Side-chain changes in a minibinder against a thioesterase domain-containing protein

The binder covers a helical face near the target's N-terminus, together with neighboring loops. Hydrophobic side chains run along this surface, bordered by charged and polar ones. The target is a thioesterase domain-containing protein from the Bacteroidota/Chlorobiota group.

Target sequence: MEEFVKKIFIEVVEQKIPMAKFIGVKVLEIEEGFVKLLFPYREEFIGDPRSKRLHGGYTATAVDLAGGVAAMTYMTSQEDDVATIDMRIDYIRPGKAKEIIAEGHVLSKRRRSVVTEMKIYHPNEEDKIIAFGRGVFAIKRKEDECT

The binder has 63 residues and meets the target with helices 1 and 3.

Starting sequence: SEDRRERVERMAEALKEYMEENGINSEEFLELLREALEAIERGDLDRAFEILFDLALKIYFNQ

Every structure here, and every gain, loss or tie, is a computational estimate rather than a measurement. Each variant is built on the current lead, initially the starting design.

1. F49Y and E50K change helix 3, where F49 rests against target I8, E11, V12 and K16, and E50 only grazes target Q78. On this prediction, the pair would make binding far weaker. No reliable bound arrangement emerges, so there are no new contacts to read. Burying a hydroxyl may be costly, but the two changes cannot be separated.

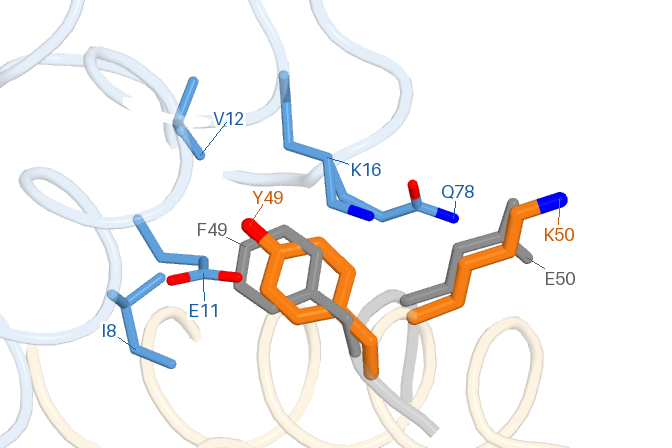
F49Y and E50K near target I8, E11, V12, K16 and Q78, with old side chains gray, new ones orange and target residues blue. Only one of the repeated predictions is pictured each time, with dashes for its possible hydrogen bonds; only those that persist from model to model count as bonds in the text.

2. F49L alone replaces the same ring, which touches target I8, E11, V12 and K16. The binder with F49L is a weaker predicted hit than the current lead. Leucine no longer reaches target I8, and binder R7, A56 and Y60 lose packing contacts. New hydrogen bonds from binder D54 apparently do not compensate.

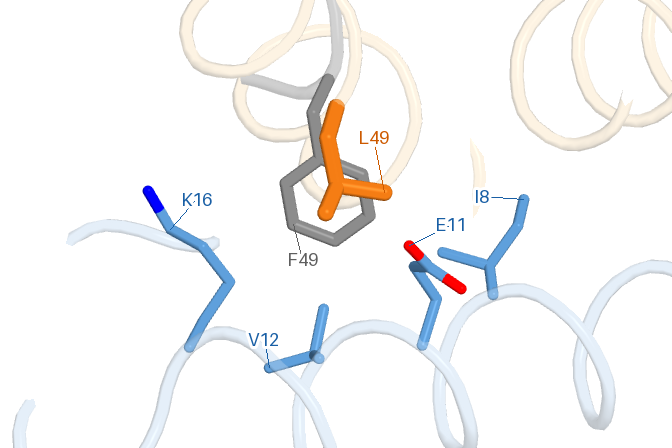
F49L beside target I8, E11, V12 and K16.

3. M11H changes a helix 1 methionine that lies against target I8 and E11. When you put M11H into the binder, predicted affinity rises, and this variant becomes the current lead. Histidine keeps the I8 contact, adds target K7 and hydrogen-bonds to target E11, against which binder R7 now also packs. A polar ring probably suits this boundary between hydrophobic and charged surface.

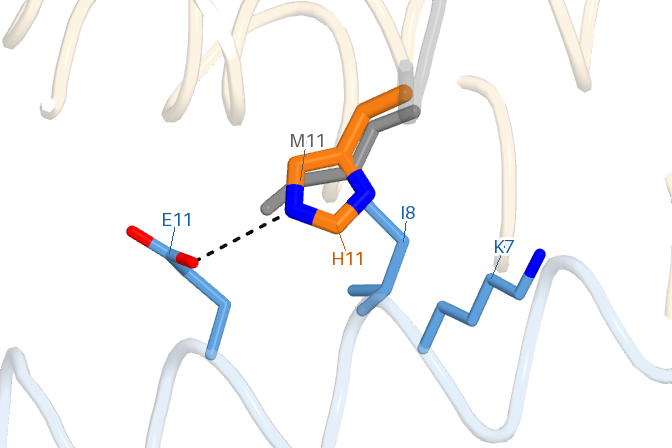
M11H beside target K7, I8 and E11.

4. Y60R, near the end of helix 3, replaces a tyrosine that touches target M1 and V5 and hydrogen-bonds to target E32. The variant's modelled binding outperforms the current lead, so Y60R is carried forward with M11H. Arginine retains the V5 contact, forms a salt bridge with E32 and hydrogen-bonds to the backbone of target T73. The likely advantage is a positive group that can serve both an acid and a backbone carbonyl.

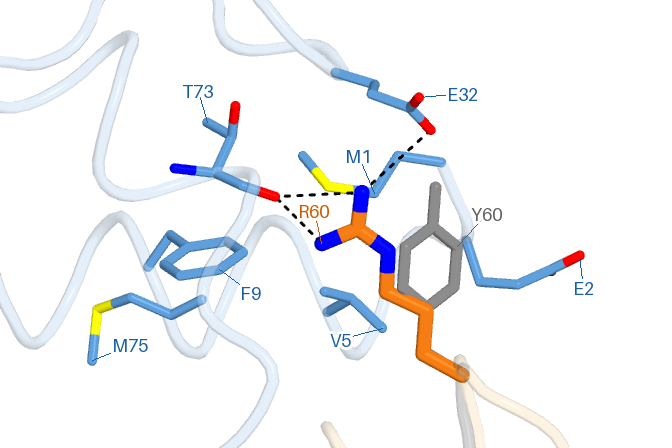
Y60R among target residues including M1, V5, E32 and T73.

5. F49L is made in this updated lead, where F49 still contacts target I8, E11, V12 and K16. The mutant looks like a step backward in the prediction. Leucine again misses I8, while binder A56 and I59 lose contact with target F4. The smaller side chain may alter how helix 3 sits.

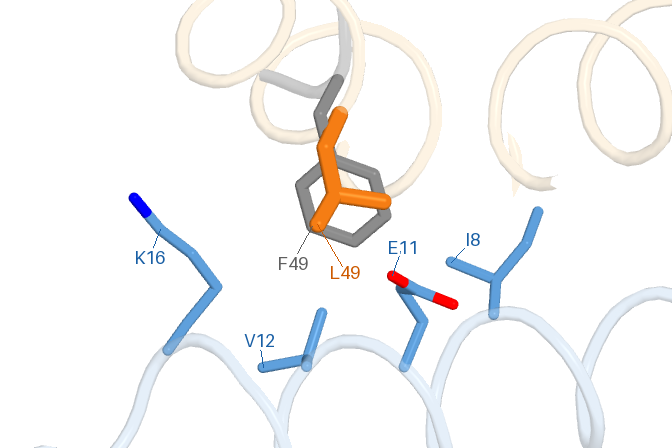
F49L with target I8, E11, V12 and K16.

6. F49Y and F53L change two rings one helical turn apart. F49 covers target I8, E11, V12 and K16, and F53 covers target I8, F9, V12, M75 and Q78. On this prediction, the pair would weaken binding greatly. Y49 engages only target E11, with packing and a hydrogen bond, and L53 keeps only target I8 and Q78. Lost hydrophobic packing is the probable cause, though neither change is isolated.

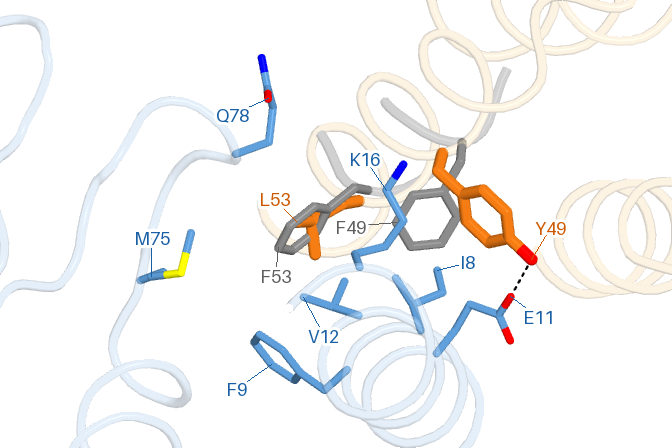
F49Y and F53L near target I8, F9, E11, V12, K16, M75 and Q78.

7. F49Y now comes with A56L, also in helix 3. F49 has its usual four partners, and A56 touches target F4. This binder is computed to be a far weaker hit than the current lead, and it cannot be placed on the target with confidence. Leucine might crowd F4, but all three variants containing F49Y fare very poorly, which casts suspicion on the tyrosine without proving it responsible.

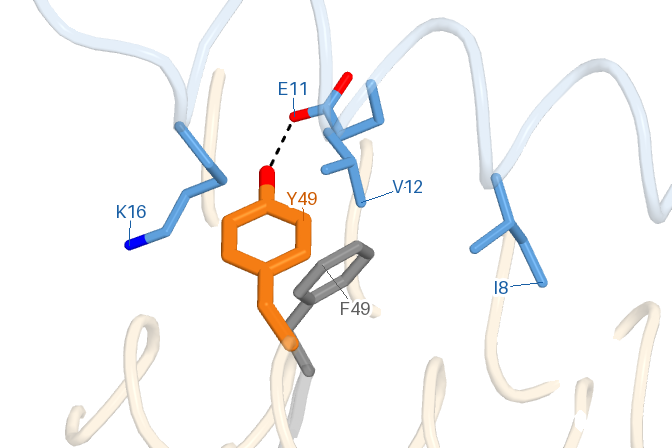
F49Y beside target I8, E11, V12 and K16.

8. F61R replaces a ring at the end of helix 3 that leans on target T76. When you put F61R into the binder, expected affinity holds, and the lead is unchanged. Arginine keeps that contact and hydrogen-bonds to the T76 backbone, but binder R60 loses its salt bridge to target E32. Gain and loss may cancel.

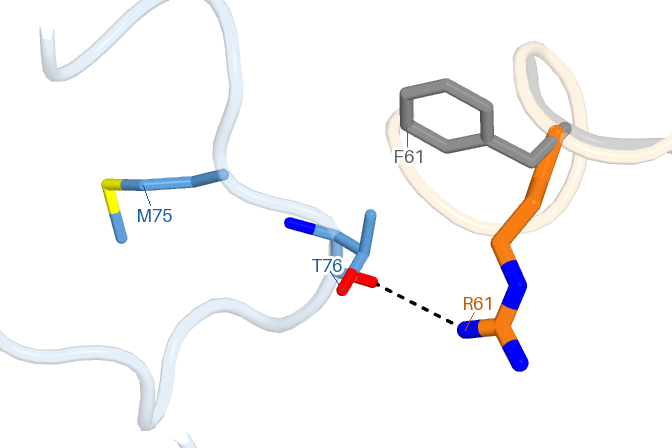
F61R beside target M75 and T76.

9. F61Q swaps the same ring, still against target T76, for a neutral amide. The variant's predicted binding parallels the current lead, which stays. Glutamine also touches T76, while binder R60 trades its salt bridge for a hydrogen bond to the backbone of target M75. Position 61 seems not to require an aromatic residue.

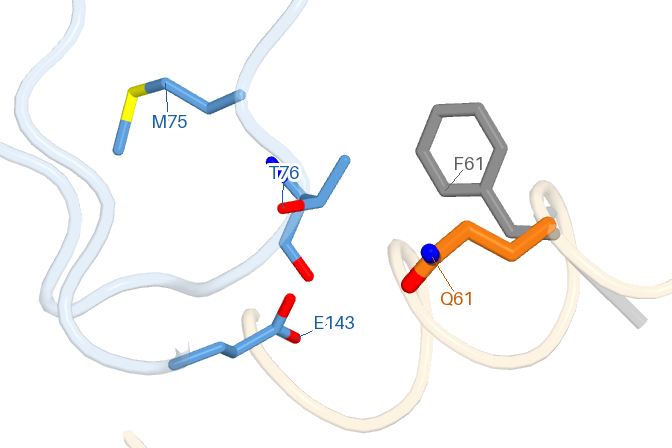
F61Q near target M75, T76 and E143.

10. R4Y and D54E change both contact helices. R4, in helix 1, sits close to the similarly charged target K16, and D54, in helix 3, touches target Q78. The double mutant looks like an improvement in predicted binding and becomes the current lead. Y4 lies against K16 and hydrogen-bonds to it. E54 contacts target S77 and Q78, with hydrogen bonds to S77 and the Q78 backbone. Relief of charge repulsion and glutamate's longer reach are both plausible reasons, but their shares are unknown.

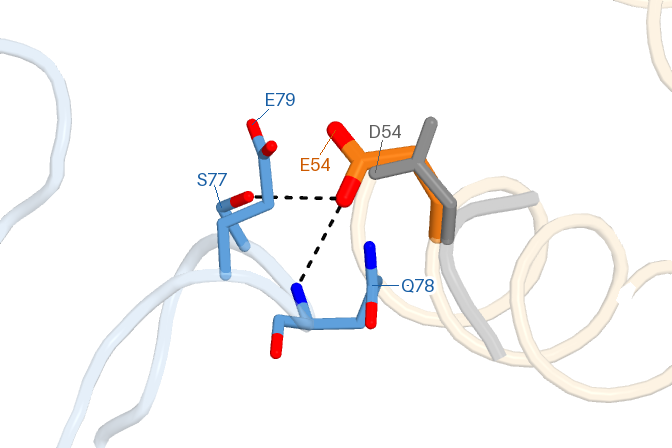
D54E beside target S77, Q78 and E79.

11. F61R is applied to the new lead, whose F61 still touches target T76. On this prediction, it would leave binding about the same, and it is not kept. Arginine preserves the T76 contact, and binder R60 again exchanges target E32 for the M75 backbone, apparently an even trade.

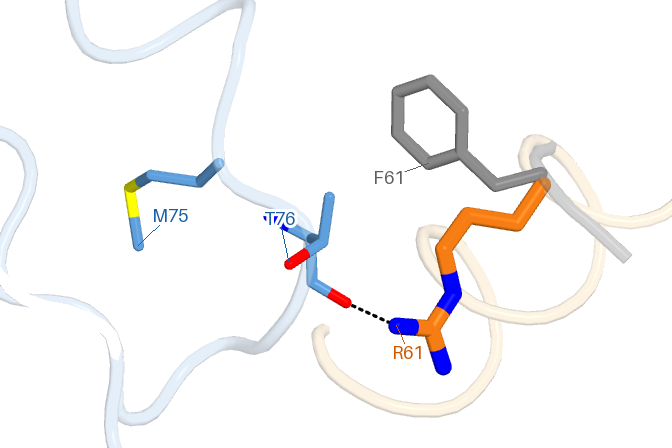
F61R with target M75 and T76.

12. K58M changes a helix 3 lysine with no persistent target contact. The binder with K58M is a comparable predicted hit, so the lead stands. Methionine does not engage the target either, which probably explains why removing the charge matters little.

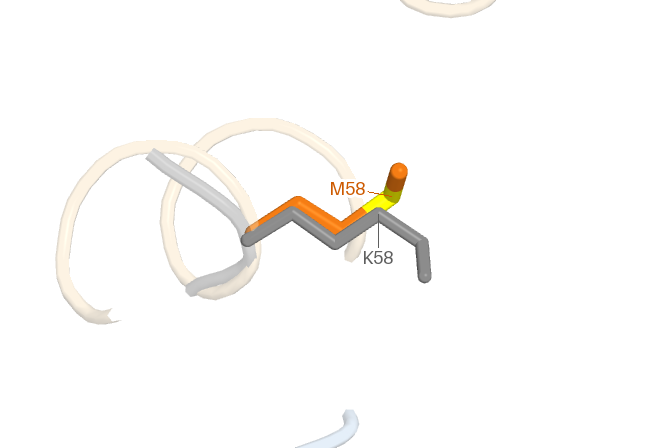
K58M, with no target residue near enough to show.

13. E31R and F49L come together. E31, in helix 2, has no regular target partner, while F49 contacts target I8, E11, V12 and K16. When you put both into the binder, computed affinity holds, and neither is kept. R31 finds no partner and leucine again misses I8, while binder Y4 shifts from target K16 to E11 and Q15. That shift or E31R might offset the earlier cost of F49L, but the contacts do not settle it.

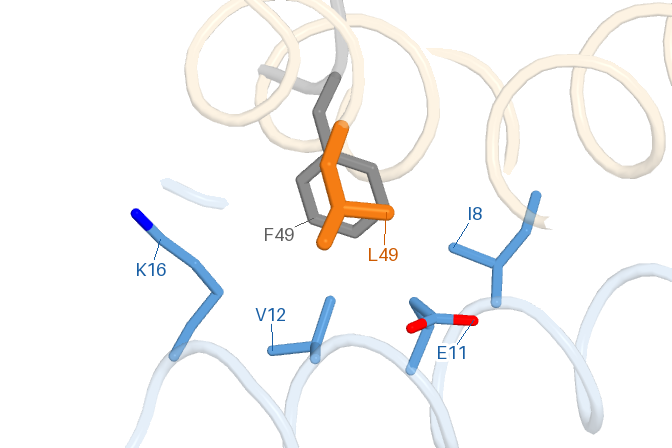
F49L near target I8, E11, V12 and K16.

14. V8I adds a carbon to a helix 1 valine that makes no lasting contact with the target. The variant's modelled binding parallels the current lead, and valine stays. The isoleucine merely brushes target E11, and binder H11 gains packing there too, presumably too little to matter.

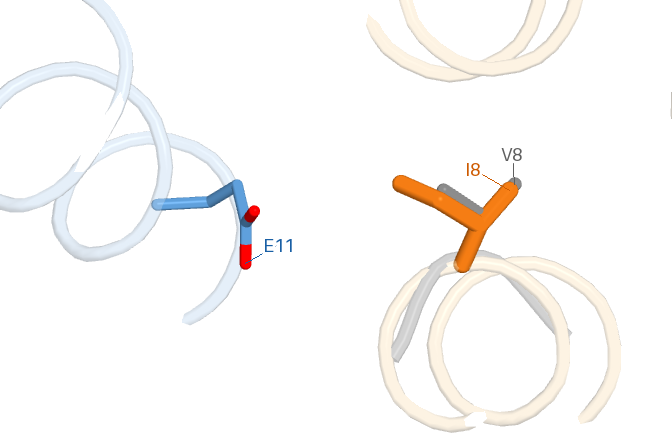
V8I beside target E11.

15. L37I accompanies F61R. L37, in helix 2, lacks a consistent target contact, and F61 rests on target T76. The mutant looks like a wash in the prediction, leaving the lead in place. I37 stays out of the interface, while R61 touches T76, hydrogen-bonds to its backbone and forms a salt bridge with target E143. Polar contacts at this edge may barely repay the cost of displacing water.

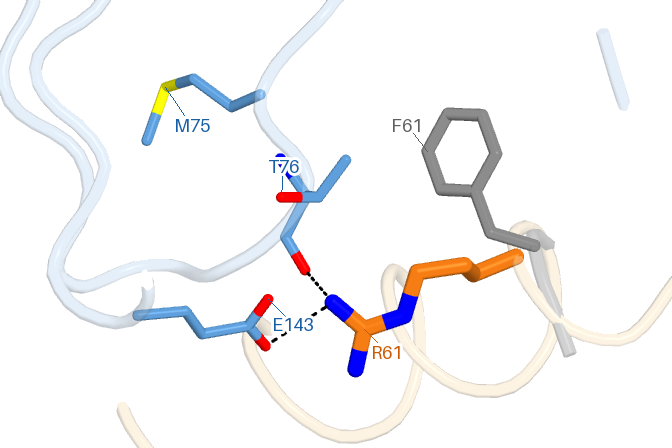
F61R near target M75, T76 and E143.

16. Y18H changes a helix 1 tyrosine lying against target E2 and F4. On this prediction, Y18H would make no appreciable difference to binding, and it is not adopted. Histidine keeps both contacts, suggesting that either ring can cover this spot.

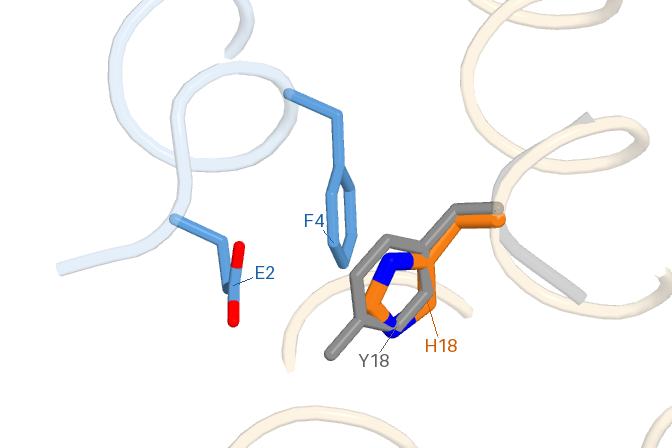
Y18H beside target E2 and F4.

The best design overall is variant 10, which carries R4Y, M11H, D54E and Y60R and is predicted to bind far better than the starting design.

Final sequence: SEDYRERVERHAEALKEYMEENGINSEEFLELLREALEAIERGDLDRAFEILFELALKIRFNQ

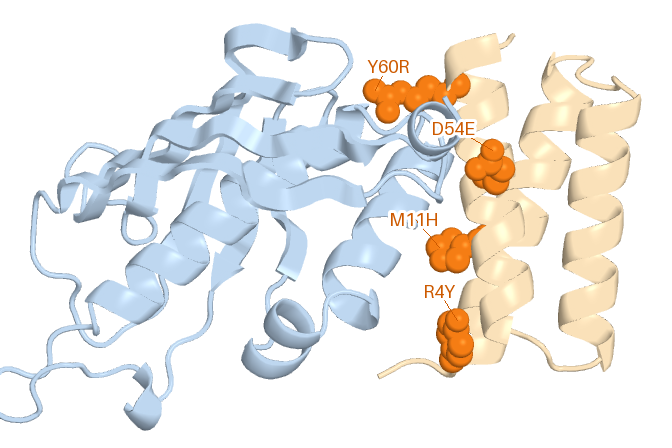
The final complex, with the target pale blue, the binder pale orange and side chains that differ from the start as orange spheres.

Against this target, the predictions favor a hydrophobic center on helix 3, with phenylalanines at binder positions 49 and 53 together covering target I8, F9, V12 and M75. Binder L15, Y18, A56 and I59 surround target F4, and binder L57 lies along the target loop from M75 to S77.

Around that center, they favor side chains matched to polar partners: histidine at binder position 11 for target E11, and arginine at 60 for target E32 and the T73 backbone. Tyrosine at 4, facing target K16, and glutamate at 54, facing target S77 and Q78, are favored as a pair. Binder R7 and D46 retain salt bridges to target E11 and K16, respectively.

Binder positions 8, 18, 58 and 61 tolerate the changes tried without a predicted gain, even when contacts are added. The predictions chiefly discourage disturbing the central rings. Leucine at 49 is at best neutral, and tyrosine there, combined with E50K, F53L or A56L, gives the largest computed losses.